# A minibinder on two loops of an elongation factor Tu-type domain

The surface in front of us consists of two loops and the strands beside them, on an elongation factor Tu-type domain-containing protein from a Candidatus Woesearchaeota archaeon. A 73-residue minibinder covers it, mainly with a helix and its first strand.

The target: MQKLDQKKKNEVKIFNHDVIYKIAEEYEEWYKKEKSNLQSEDLKNIARPCKIYLMPGYIFRQSHPAVVGVEVLGGILKPRMRLMKDGKEITEVKGIQEQGKNIGEAAKGKEIAVSLLNVIVGRQINSGDILYSSINEEEFRKLKKLKNYLSNGEIQIMKEIAELKRKENPVWGI

The starting binder: MIIEHPHPKLGVELRAILRPVRDAEGNPRSQYFIFLRYFTEGRYVLVKRGVIERPELVYSEMFSVLKEVERAQ

Backbone model:
Amino acid sequence: MQKLDQKKKNEVKIFNHDVIYKIAEEYEEWYKKEKSNLQSEDLKNIARPCKIYLMPGYIFRQSHPAVVGVEVLGGILKPRMRLMKDGKEITEVKGIQEQGKNIGEAAKGKEIAVSLLNVIVGRQINSGDILYSSINEEEFRKLKKLKNYLSNGEIQIMKEIAELKRKENPVWGI
Amino acid sequence: MIIEHPHPKLGVELRAILRPVRDAEGNPRSQYFIFLRYFTEGRYVLVKRGVIERPELVYSEMFSVLKEVERAQ
């Protein structure tokens, strides 16, 4: 329980007052960083709330994959993210590209080209559509427990997702 | 490879032409040329060119061109 105190008290009391404070300070910094890293690891495996807008007139490829211009309205868009329309999963992000390169993510306010799997523009998706990250009920409950680590925009998107899902199941995600 | 993209709201059409090339180290790349035509005009004007790792990355460059056209209007 207090192992560090025993090792330092006998040897360094007189000369090392400032060193003892520095050691304790460094331990607190390490602990905070390690705790933050562990909680960040928990979030890596959960679909994060995200909302995107399919920009009208920016249809570069209709299918196989569909490639469209997208504005990220909230959250962070990433490759492999599953997306839903009207509460139903319809596609998966194949890639996000900016300035001739694939990029690993796009944050709120970004306007970028996105390739989408297994959809056809004019059938499952259209210009002007709003898509949300497809979050299942178990994932939603996990995200509620981690609310303190979500942005305000992500929390609002969770509310919007719950509203969509609760049209068919009024107790969804409770 | 030729990709055509009309944008009715901006009144323009893009045409991207791509061909395979190799960089100085011999790695395969795609060279692209993006042409712009206003619907009211009959000619295409070269507005952007470059080299990308793969041809499908040209869509982001076409997106950038359209944003420039939008800003100029």
């Amino acid at each position: 329980m207090q192992k560090l105190d025993q090792k330092k008290k006998n040897e360094v009391k007189i000369f090392n007052h400032d060193v003892i404070y520095k050691i304790a300070e460094e331990y607190e910094e390490w602990y905070k960083k390690e705790k933050s890293n562990l909680q960040s690891e928990d979030l890596k495996n959960i679909a994060r709330p995200c909302k995107i807008y399919l920009m009208p007139g920016y249809i570069f490829r209709q299918s196989h994959p569909a490639v469209v211009g997208v504005e990220v309205l909230g959250g962070i868009l990433k490759p492999r993210m599953r997306l839903m329309k009207d509460g139903k999963e319809i596609t998966e992000v194949k890639g996000i590209q900016e300035q001739g390169k694939n990029i690993g993510e796009a944050a709120k306010g970004k306007e970028i080209a996105v390739s989408l799997l297994n959809v056809i523009v004019g059938r499952q998706i259209n210009s002007g559509d709003i898509l949300y990250s497809s979050i299942n009920e178990e994932e939603f409950r996990k995200l509620k427990k981690l609310k303190n680590y979500l942005s305000n925009g992500e929390i609002q998107i969770m509310k919007e997702i719950a509203e969509l899902k609760r049209k068919e199941n009024p107790v969804w995600g409770i | 490879m030729i990709i055509e993209h009309p944008h009715p709201k901006l009144g323009v059409e893009l045409r991207a032409i791509l061909r395979p090339v190799r960089d100085a180290e011999g790695n395969p790349r795609s060279q692209y040329f993006i042409f712009l035509r206003y619907f009211t005009e009959g000619r295409y004007v070269l507005v952007k060119r470059g080299v990308i790792e793969r041809p499908e990355l040209v869509y982001s460059e076409m997106f950038s061109v359209l944003k420039e056209v939008e800003r100029a209007q």

Every structure and outcome here comes from a prediction model's assessment of the interface, and nothing is measured. Each trial alters the best design so far, which we call the reference.

## Around the target's G100

We begin with L57N. This leucine on the binder's helix rests against the target's Q97, G100, K101 and N102. By the model, the variant is less likely to bind. Asparagine touches G100 and hydrogen-bonds to N102, but gives up the other packing, and the binder's Y59 loses its backbone hydrogen bond to the target's Q97. One polar contact apparently cannot replace leucine's broad fit.

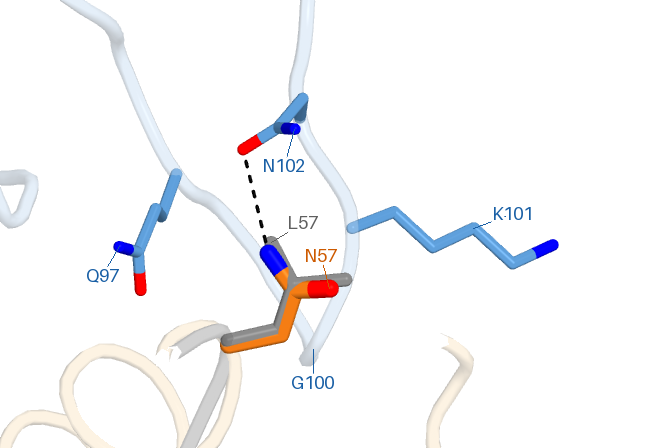
L57N near the target's Q97, G100, K101 and N102, with the old side chain gray, the new one orange and target residues blue. Each close-up shows one of several predicted models, with close polar atoms joined by dashes; the text follows the consensus of the predictions, so the two can differ.

Trial 2 is I52A, which shortens a side chain on the binder's fourth strand that leans on the target's G100. Binding becomes far less likely, the model says. It cannot place the binder with confidence. Glycine has no side chain to offer, so the binder may have to supply the bulk, though isoleucine could also support the binder's fold.

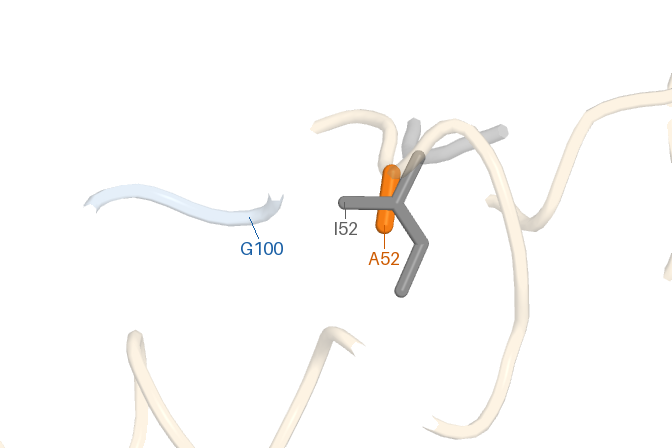
I52A beside the target's G100.

Next comes S60N, on the helix. Serine nestles against the target's Q97 and E98, bonding to Q97 through its own backbone and also to the backbone of G100. The model finds this variant much less likely to bind. No reliable pose emerges, perhaps because the space is too tight for an amide.

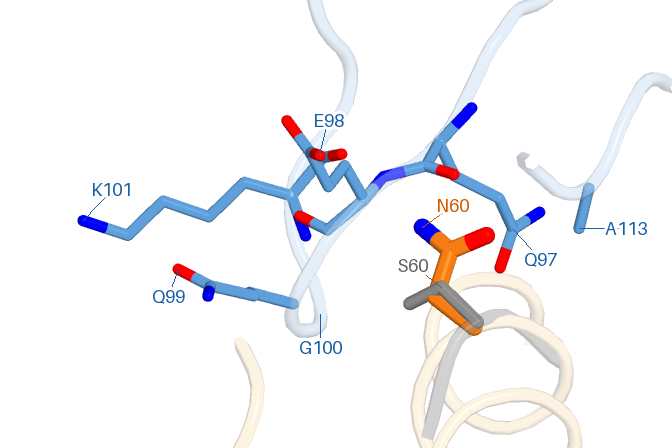
S60N laid onto the earlier design's pose, among the target's Q97, E98, Q99 and G100.

## The helix face

Trial 4, F63K, replaces a binder ring surrounded by the target's M55, Y58, F60, G69, E111 and I112. The predicted chance of binding falls steeply. The complex has no dependable arrangement, plausibly because lysine brings a charge into a largely nonpolar pocket that a flat ring used to fill.

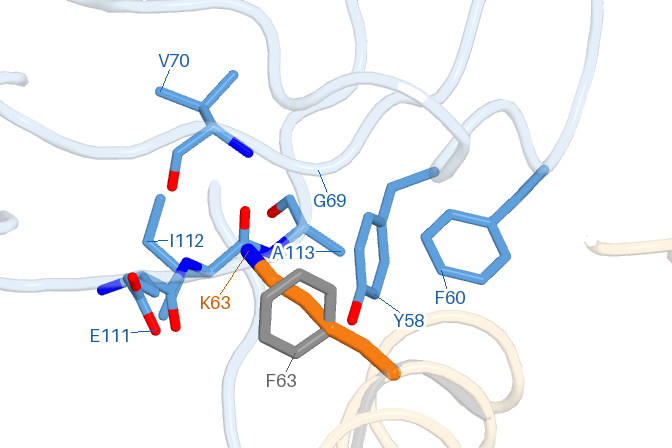
F63K laid onto the earlier design's pose, with the target's Y58, F60, G69, E111 and I112.

Trial 5 pairs F63Y, in that pocket, with K67R, where the binder's lysine touches the target's Y58 and forms a salt bridge with E111. By the model, the pair is far less likely to bind. Arginine keeps both interactions. Tyrosine leaves the target's M55, reaches A113 and hydrogen-bonds to the backbone of V70. Burying its hydroxyl may cost more than that bond returns, but we cannot separate the two changes.

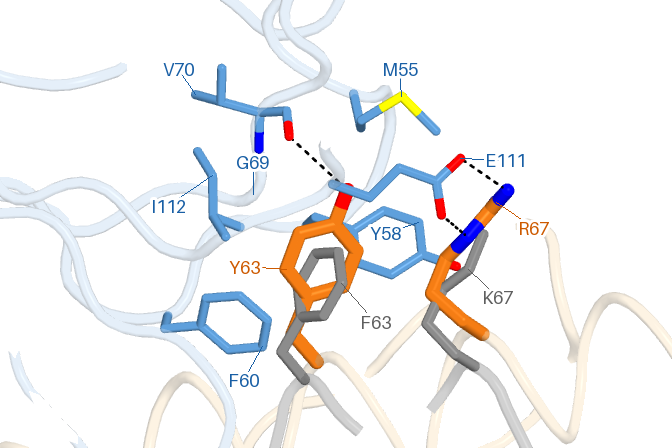
F63Y and K67R with the target's M55, Y58, F60, V70 and E111.

In trial 6, K67R accompanies Y59H. The binder's tyrosine lies against the target's F60, R61 and V67, with its backbone bonded to Q97. This combination is also much less likely to bind, according to the model. The pose is uncertain. A smaller, more polar ring may cover the patch poorly, although arginine, never tested alone, could contribute.

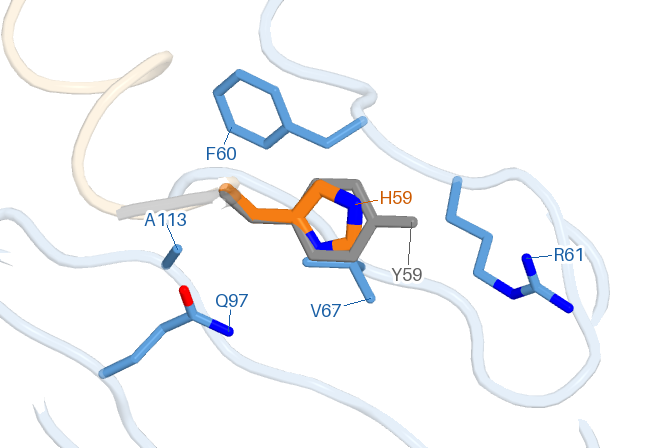
Y59H near the target's F60, R61, V67 and Q97.

With S60Q we return to the binder serine tucked against the target's Q97, E98 and G100. The model makes binding far less likely. As with asparagine, it finds no convincing placement, which strengthens the inference that there is little spare room here.

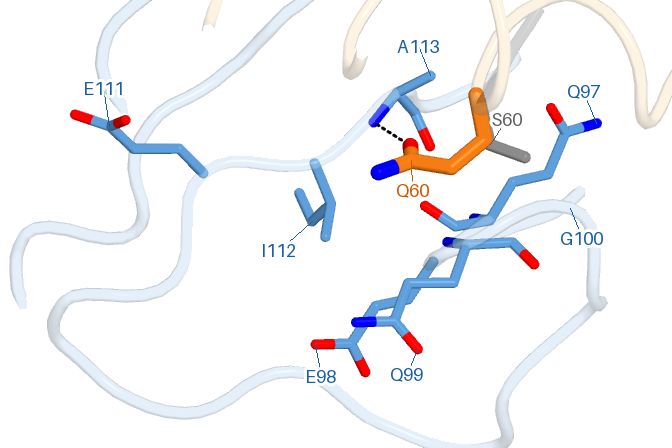
S60Q among the target's Q97, E98, Q99 and G100.

Trial 8 combines V58Q and Y59Q. The binder's valine only grazes the target's Q97, while its tyrosine covers F60, R61 and V67. The result is much less likely to bind, in the model's view. The binder's Q58 finds no lasting partner, and its Q59 hydrogen-bonds to the target's Q97 but loses R61. The binder's H5 and E56 each shed a hydrogen bond too. Losing the ring may loosen the wider interface, though either change could be responsible.

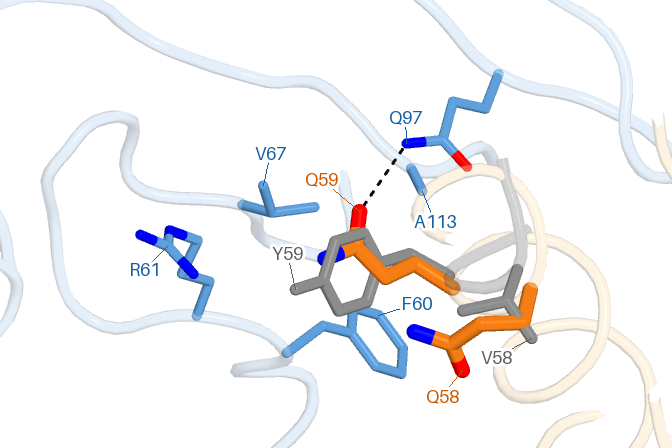
Y59Q and V58Q near the target's F60, R61, V67 and Q97.

## Along the rim

E56K reverses a charge on the binder's helix, at a residue that bonds to the target's Q97 through its backbone. By the model, binding is less likely. That bond survives, but lysine now sits near the target's K94, so repulsion is a reasonable explanation.

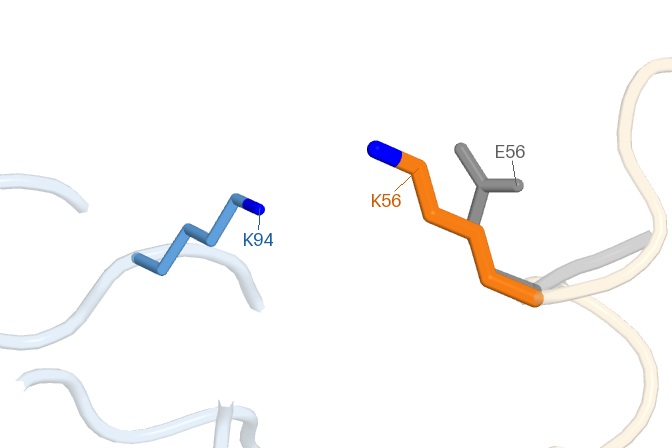
E56K and the target's K94.

Trial 10 brings E61Q and L66F. The binder's glutamate touches the target's Q99 and G100, bonding to the G100 backbone, and its leucine meets Y58 and F60. The model rates the pair less likely to bind. Glutamine bonds to the Q99 backbone instead, and phenylalanine keeps leucine's partners. The binder's H5, however, trades contacts with the target's G57, Y58 and I59 for a bond to the F60 backbone. The larger ring may nudge it, but neither change is isolated.

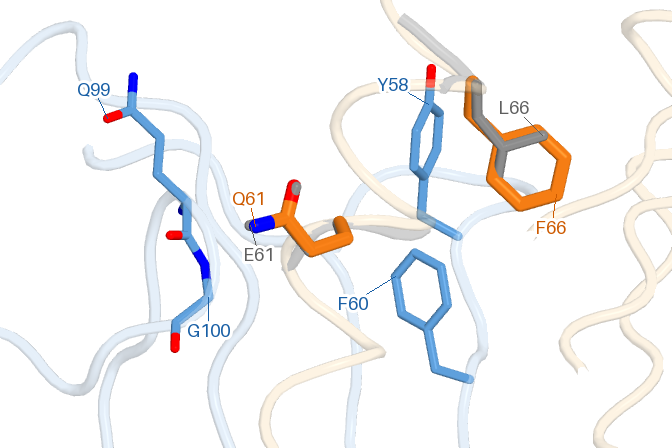
E61Q and L66F with the target's Y58, F60, Q99 and G100.

Now take E56Y, again at the binder glutamate whose backbone holds the target's Q97. The variant is about as likely to bind as before, by the model. Tyrosine preserves that bond and adds packing and a hydrogen bond with the target's N102. Extra contacts need not bring a gain, and we stay with the starting design.

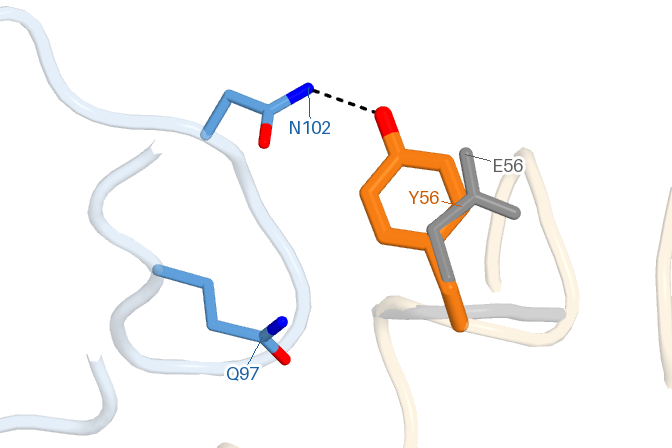
E56Y beside the target's Q97 and N102.

L10V alters a binder loop residue that just brushes the target's Y58. The model judges it far less likely to bind. Valine makes no persistent contact, the binder's H5 loses the target's Y58, and its H7 lets go of G57. Leucine probably helps position those histidines.

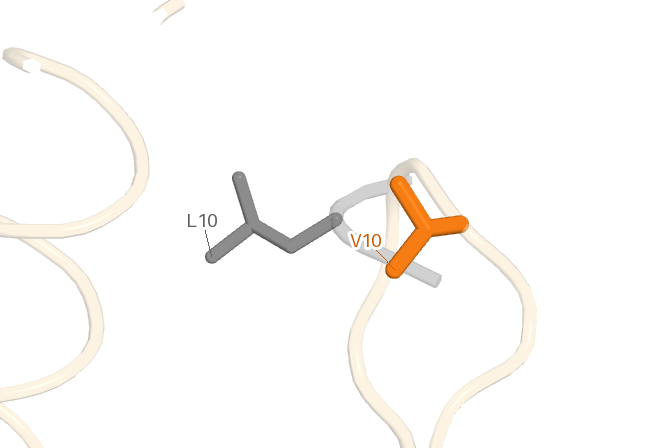
L10V with the old binder laid onto the new pose and no target residue close enough to draw.

Trial 13 is E61M, replacing the binder glutamate that lies on the target's Q99 and G100 and bonds to the G100 backbone. This design is more likely to bind, by the model, and becomes the reference. Methionine keeps the packing without that bond, while the binder's S60 and S64 gain hydrogen bonds to the target's Q97 and Q99, respectively. A flexible nonpolar chain may settle here more easily than a charge that must shed water.

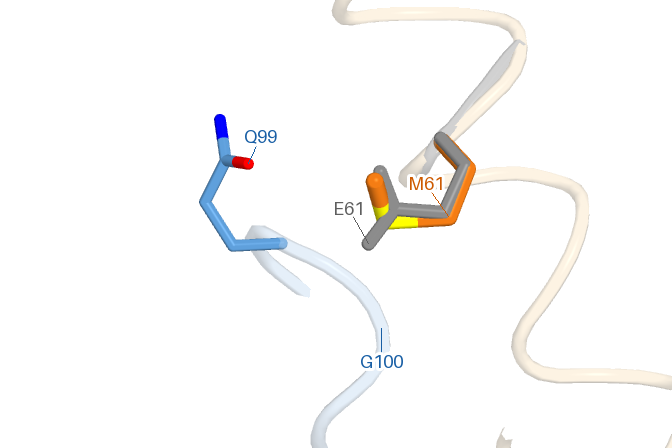
E61M against the target's Q99 and G100.

## The interface's outskirts

With M61 in place, we try S30T in the binder's third strand and G42N in a loop. Neither original residue makes sustained contact with the target. The model considers the variant less likely to bind. The replacements make none either, so contacts do not explain the decline.

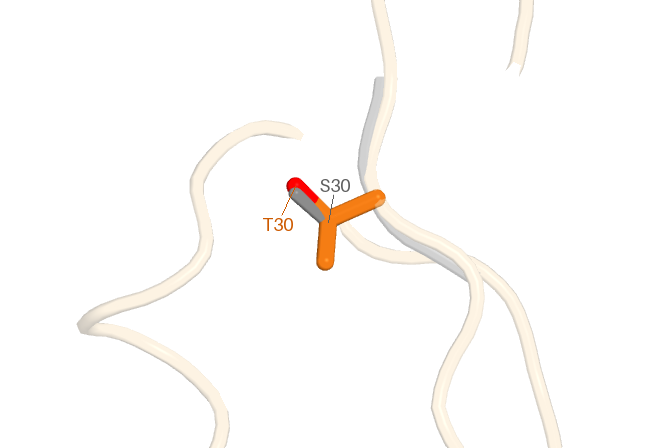
S30T, with no target residue near enough to draw.

Trial 15 joins E4D, in the binder's first strand, with P8E, in the following loop. Neither starts with a regular target partner. Binding is much less likely, by the model. The pose is unresolved, and one possibility is that the pair disturbs the segment carrying the binder's H5 and H7.

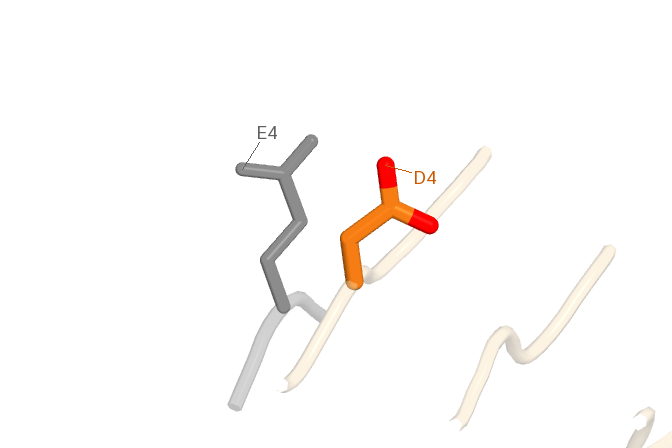
E4D, with no target residue within drawing range.

Then come P6T and S64A. The binder's proline skims the target's G57, and its serine hydrogen-bonds to Q99. By the model, this pair is far more likely to bind, and we carry both forward. Threonine and alanine touch those same partners only lightly. The serine's bond disappears, as do hydrogen bonds from the binder's H7 and Y59, so contacts do not explain the gain. Alanine may favor the helix and threonine the strand, but neither can claim the credit alone.

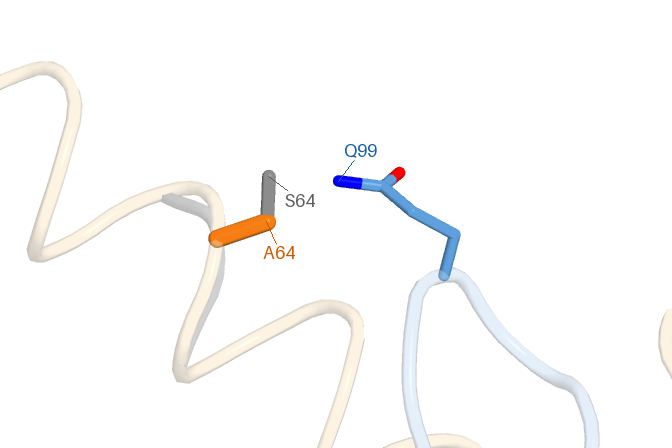
S64A beside the target's Q99.

## The flanks of the target's F60

On this reference, trial 17 makes H5N and Y59E. The binder's histidine bonds to the backbones of the target's G57 and I59 and contacts Y58, I59 and F60, while its tyrosine covers F60, R61 and V67. The model finds binding far less likely. Asparagine retains the hydrogen bonds but packs only against F60, and glutamate loses R61 despite their opposite charges. The binder's I52, E56 and S60 lose contacts too, suggesting that one or both rings help seat the whole binder.

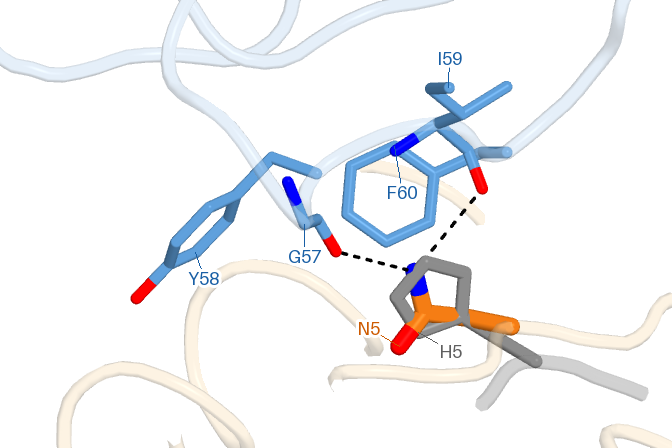
H5N with the target's G57, Y58, I59 and F60.

Trial 18 combines L57Q and M62F. The binder's leucine spans the target's Q97, G100, K101 and N102, and its methionine touches F60. This variant is much less likely to bind, the model predicts. Phenylalanine still meets F60, but glutamine keeps only G100, bonding to its backbone, and the binder's I52, E56 and S60 again lose contacts. The lost packing echoes L57N, although M62F may share the blame.

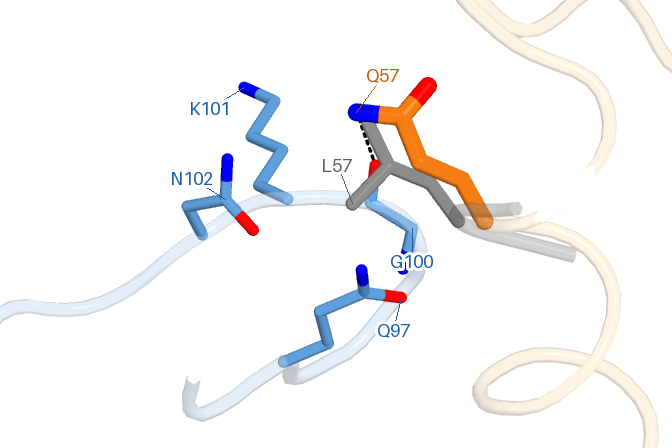
L57Q near the target's Q97, G100, K101 and N102.

## What this target wants

The best design comes from trial 16 and carries P6T, E61M and S64A. By the model, it is far more likely to bind than the start, and its predicted interface is confident.

Its sequence: MIIEHTHPKLGVELRAILRPVRDAEGNPRSQYFIFLRYFTEGRYVLVKRGVIERPELVYSMMFAVLKEVERAQ

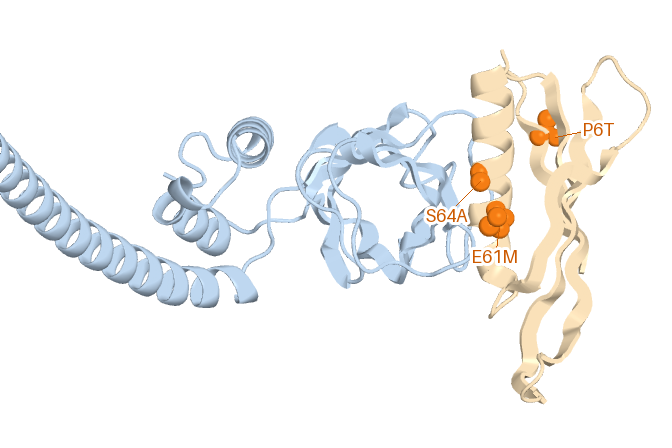
The final complex, with the target pale blue, the binder pale orange and side chains that differ from the start as orange spheres.

Around the target's Y58 and F60, the predictions favor rings: the binder's F63 in the pocket, Y59 beside it, and H5 bonding to the loop backbone, apparently supported by L10. The binder's M62 and L66 add nonpolar cover, and its K67 pairs with the target's E111.

Around the target's G100, they favor a small serine at binder position 60, flanked by nonpolar I52, L57 and M61. The binder's T6 and A64 are favored as a pair.

The predictions argue against charge in the pocket, larger amides at binder position 60, a positive side chain near the target's K94, and trading broad packing for an isolated hydrogen bond.